Designing a minibinder for a Jeotgalibacillus malaysiensis peptidase-domain protein

The target is a peptidase S24/S26A/S26B/S26C domain-containing protein from Jeotgalibacillus malaysiensis, possibly just one domain of it.

Target sequence: MNLSEAGLELFRKHLDVSGTFEMSGKGTSMFPLIIEGERCVFKSVSGQVFTPGSIYLYADDQGRFVVHRLIYEKQSGLYLKGDANLGMDPVIKADQVIGELMKVKKQSKWVGPNDGMWKVHAHLLQRHWYRKCIVRLSKKKR

The starting binder has 65 residues: MTKEEKKKKLDKLYDDNPELRENFKRLPFGDGSEDDEEGSPEAQLKKVFKGNDKAYEKFKKILEA

The site spans the target's helical stretch from L3 to S18, strand residues including F21 to G25 and G63 to V67, and loop residues such as K26. All structures and binding outcomes here are computed, not measured. Every change is made in the binder.

1. Problem: Is G30W+P41I+E42L predicted to improve on the starting design? Solution: No, it is a step backward. Binder loop residue W30 adds packing on target K26 and R64, and in helix 3, L42 settles against target G7. I41 forms a backbone hydrogen bond with target G63, but it and binder Q44 both lose target F11, which may offset the gains.

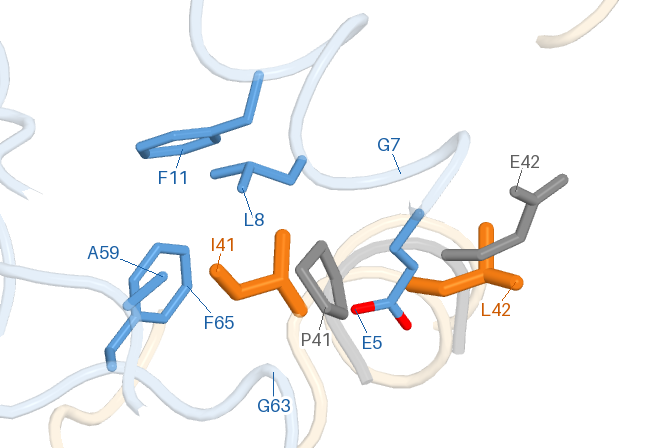
P41I and E42L near target G7, F11 and F65, with old side chains gray, new ones orange and target residues blue. Dashes in these pictures mark polar contacts in a single prediction; the description keeps to bonds found in a majority of the models.

2. Problem: Does K7Y+E38D+P41F cost any predicted binding? Solution: Yes, a great deal. In binder helix 1, Y7 abandons target V17 and S18 for M1 and E9. Loop residue D38 gains a salt bridge with target K26, and F41 bonds to the target's G63 backbone. However, binder F41 and L45 lose target F11, suggesting a poorer fit against the target helix.

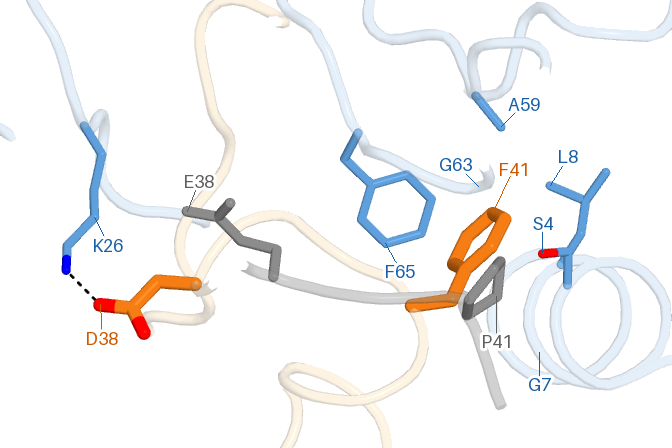
P41F and E38D with target L8, K26 and F65.

3. Problem: Would L27Y+F29L+E34D be expected to bind better than the starting design? Solution: No, it fares far worse, and its placement is too uncertain to read contacts. In the original binder loop, L27 touches target F11, E34 only grazes R64, and F29 fills a largely hydrophobic pocket including target M23, F42, F65 and V67. Leucine may be too small for that pocket.

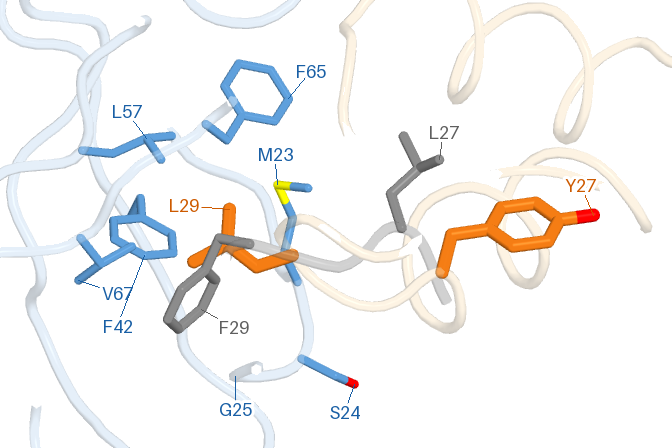
F29L and L27Y with target M23, F42 and F65.

4. Problem: In predicted binding, is F24L+F59M+K60H an improvement or a regression? Solution: A regression. In binder helix 2, L24 keeps target H14 but no longer reaches F21. In helix 4, M59 and H60 retain target H14 and L10, respectively. Removing two aromatic rings plausibly thins the packing around the target's histidine.

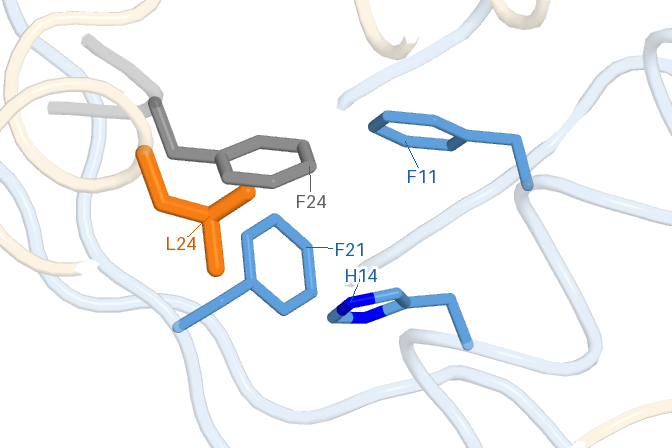
F24L with target F11, H14 and F21.

5. Problem: Is P28E+G39F+P41I predicted to improve on the starting design? Solution: Yes, and all three changes carry forward. In the binder loop, E28 keeps the contact with target K26 while offering an opposite charge. F39 packs on that lysine too and hydrogen-bonds to target F65 through the backbone. I41 preserves proline's packing, including target F11, and adds the backbone bond with G63, probably using the amide hydrogen that proline lacks. That bond also appears in variants 1 and 2, so it does not guarantee a gain.

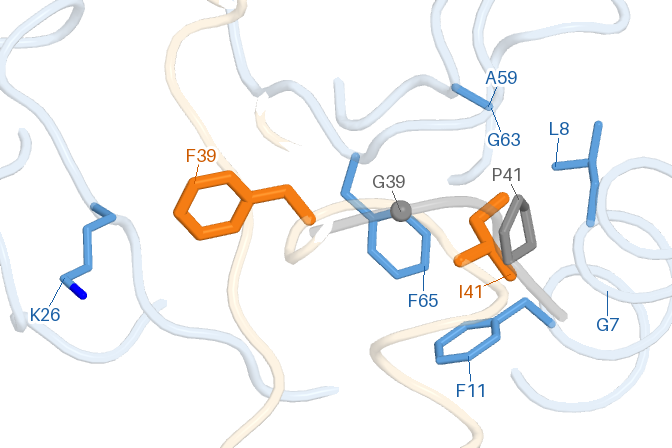
P41I and G39F with target F11, K26, G63 and F65.

6. Problem: Does L27V+F29W+F59Y cost any predicted binding? Solution: No, it gains, and becomes the best design so far. Binder W29 meets the same pocket residues as phenylalanine, perhaps filling the space more fully. V27 trades target F11 and a backbone bond with S24 for packing on F65. Y59 adds target L10 and hydrogen-bonds to H14, while binder Y14 loses its bond there. No single change can take the credit.

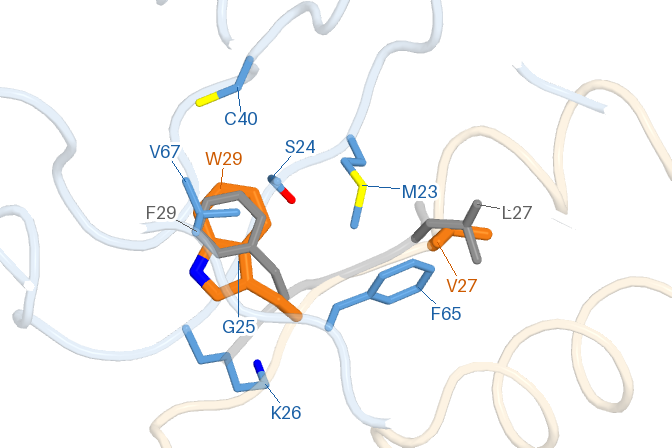
F29W and L27V with target M23, F65 and V67.

7. Problem: Would E28F+F39L+E64A be expected to bind better than the best design so far? Solution: No, it binds less well in the model. Binder F28 gives up the salt bridge to target K26 and takes over target F21 and M23 from binder V27, suggesting that the loop slips. L39 also lets go of target K26. Binder position 64, in helix 4, has little contact either way.

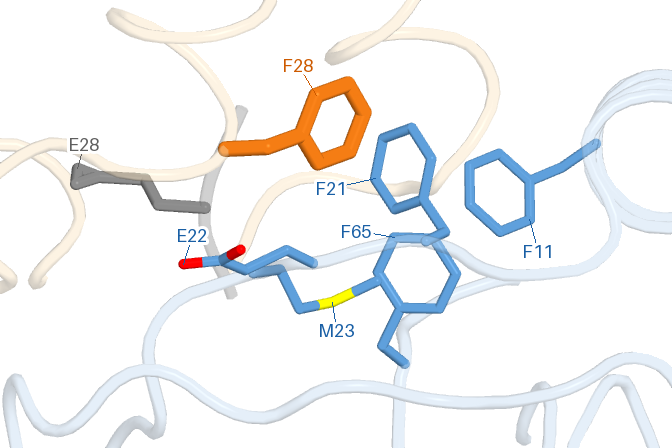
E28F with target F11, F21 and M23, with the old binder laid onto the new pose.

8. Problem: In predicted binding, is W29G+D31S+I41A an improvement or a regression? Solution: A large regression. Binder G29 keeps the backbone bonds to target S24 and K26 but empties the pocket. Loop residue S31 swaps packing on target K26 for hydrogen bonds, and A41 loses packing on target G7 and G63. The polar gains seemingly cannot replace a buried ring.

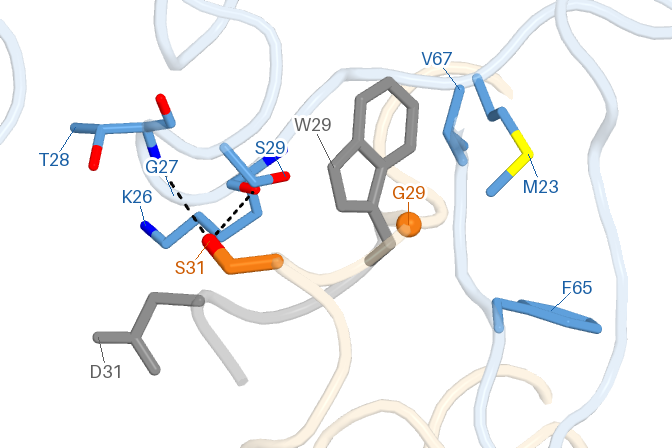
W29G and D31S with target M23, K26 and S29.

9. Problem: Is E42P+Y59H+E64F predicted to improve on the best design so far? Solution: No, it is a long step backward. The binder shifts, with P42 meeting target L3 and S4. H59 loses the packing and hydrogen bond at target H14, F64 finds no lasting partner, and binder K3 loses its salt bridge to target D16. Either the helix 3 proline or the loss of tyrosine could unsettle the fit.

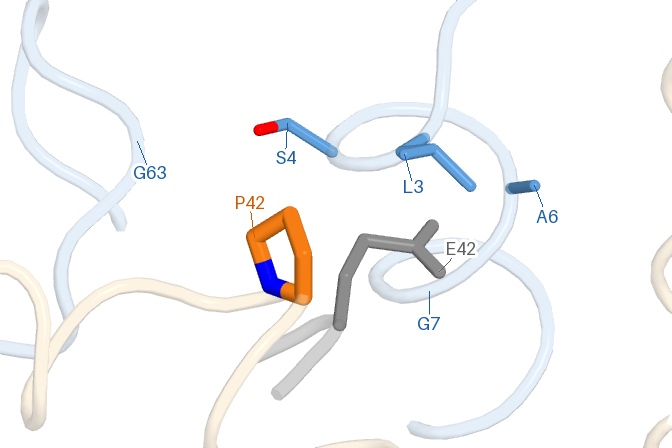
E42P with target L3, S4 and G7.

10. Problem: Does E28A+D31Q+I41L cost any predicted binding? Solution: Yes, heavily. Binder A28 loses the salt bridge to target K26, and Q31 only brushes that lysine. L41 keeps most of isoleucine's contacts and reaches target F11, so removing two acidic side chains beside a positive charge is the likelier cause.

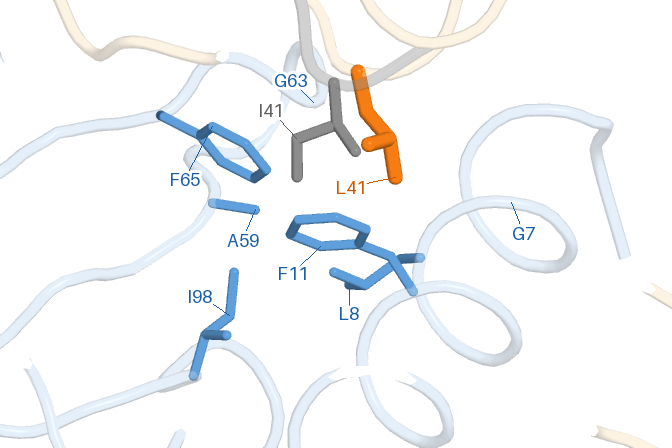
I41L with target L8, F11 and F65.

11. Problem: Would W29T+E34A+I41F be expected to bind better than the best design so far? Solution: No, it falls far behind. Binder T29 still touches target M23, F42 and V67 but loses the rest of the pocket, probably because it is too short. A34 retains the backbone bond to target R64, and F41 adds target A59. The salt bridge from binder E28 to target K26 also disappears.

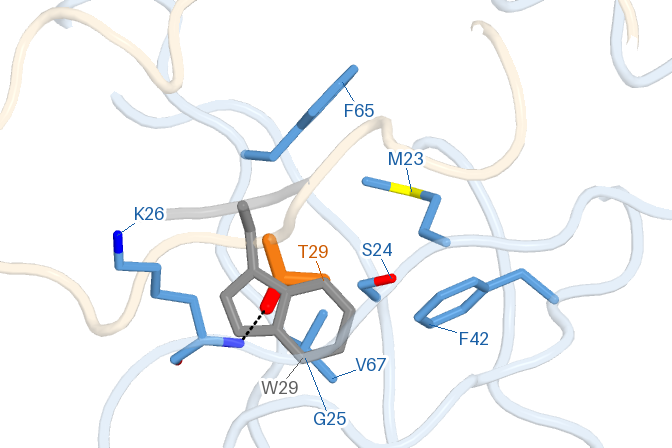
W29T with target M23, F42, F65 and V67.

12. Problem: In predicted binding, is E28Q+S33Y+K60H an improvement or a regression? Solution: A regression. Binder Q28 resembles glutamate in shape but is neutral, and it keeps target S24 while losing K26. Loop residue Y33 drops the backbone bond to target R64, whereas H60 stays on target L10. Either lost polar contact could matter.

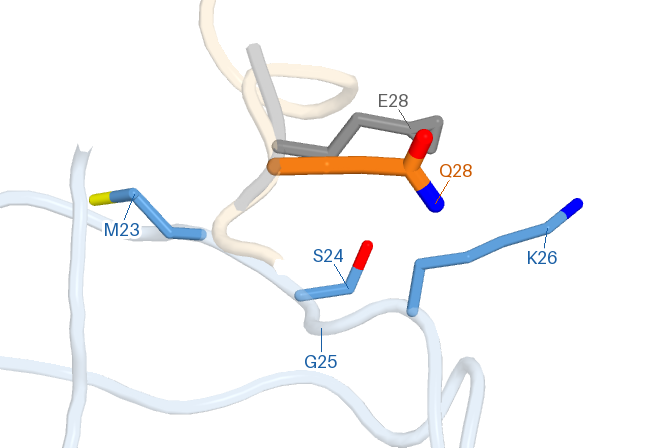
E28Q with target S24 and K26.

13. Problem: Is W29G+I41A+E42D predicted to improve on the best design so far? Solution: No, it is much worse. Binder D42 gains hydrogen bonds to the backbone of target S4 and G7, and A41 keeps most of its neighbours. G29 again vacates the pocket, the likeliest source of the loss.

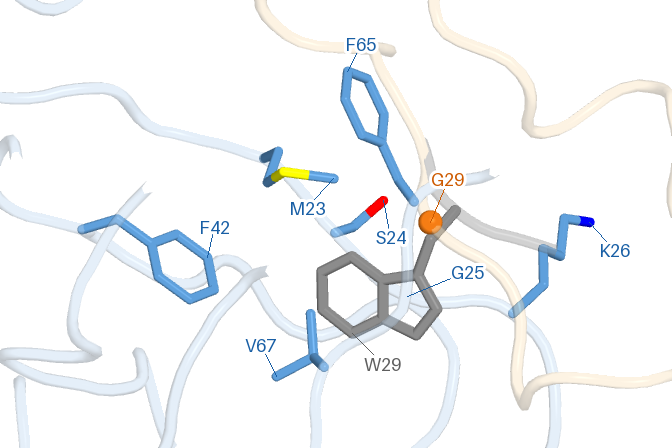
W29G with target M23, F42, F65 and V67.

14. Problem: Does Y59Q+L63E+E64W cost any predicted binding? Solution: Yes, a lot, and no reliable binding arrangement emerges. Beforehand, binder Y59 and L63 cover target L10 and H14, with E64 at the margin. Polar glutamine and charged glutamate probably suit that patch poorly, though there are no dependable contacts to confirm it.

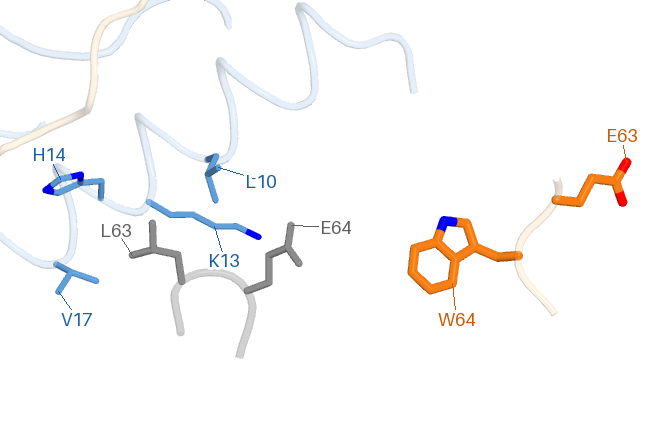
E64W and L63E with target L10, K13 and H14, with the variant laid onto the earlier design's pose.

15. Problem: Would S40T+I41E+E42K be expected to bind better than the best design so far? Solution: No, they are about equal, so the changes are not kept. Binder loop residue T40 packs on target G63 and R64, while K42 has no lasting contact. E41 preserves much of isoleucine's packing and hydrogen-bonds to the backbone of target L8 and F11, which may compensate for placing a charge among hydrophobic residues.

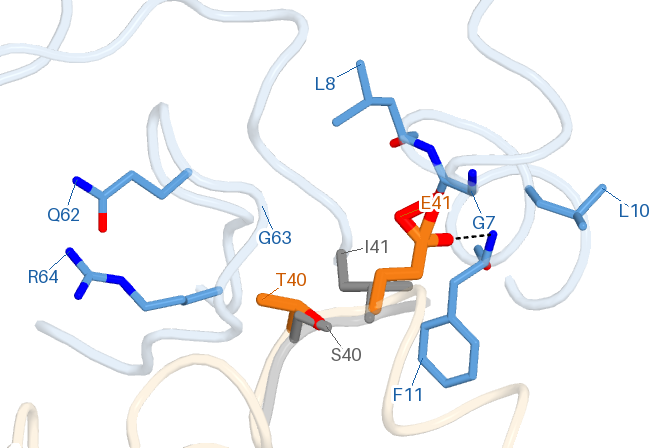
I41E and S40T with target L8, F11, G63 and R64.

16. Problem: In predicted binding, is R21K+D31S+I41A an improvement or a regression? Solution: A regression. Binder position 21, in helix 2, stays clear of the target, S31 slackens the contact with target K26, and A41 loses packing on target G63. Variant 8 shares the last two changes and falls further, which points to W29G as its extra burden.

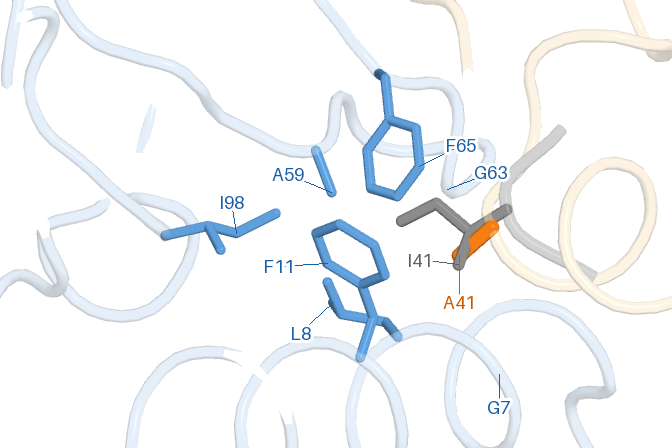
I41A with target G7, L8, G63 and F65.

The best design overall is variant 6, which carries L27V+P28E+F29W+G39F+P41I+F59Y. It is predicted to bind far better than the start, with a confidently modelled interface.

Final sequence: MTKEEKKKKLDKLYDDNPELRENFKRVEWGDGSEDDEEFSIEAQLKKVFKGNDKAYEKYKKILEA

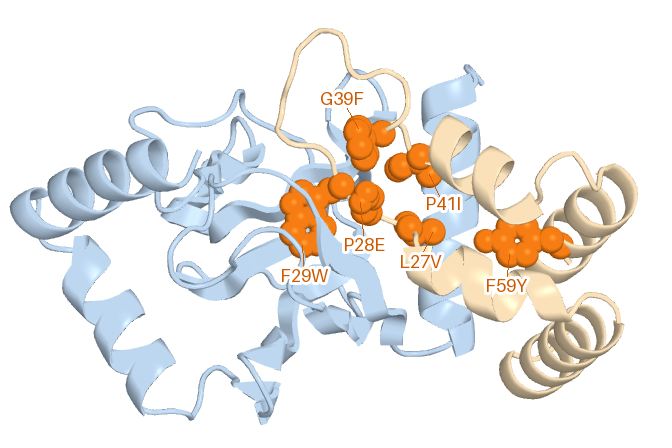
The final complex, with the target pale blue, the binder pale orange and the changed side chains as orange spheres.

What does this target want? Since the changes come in groups, each preference is an inference. The predictions favor a large aromatic at binder position 29, filling the pocket of target M23, F42, F65 and V67, with hydrophobic V27 and F24 covering target F21. They favor binder E28, D31 and F39 around target K26, and binder Y59 and L63 over target L10 and H14. Binder position 41 appears to suit a medium-sized side chain against target L8 and F65, with isoleucine retained and glutamate tolerated alongside other changes. The predictions argue against shrinking binder residue 29, removing the charge at 28, or giving up the ring at 59 and the hydrophobic side chain at 63.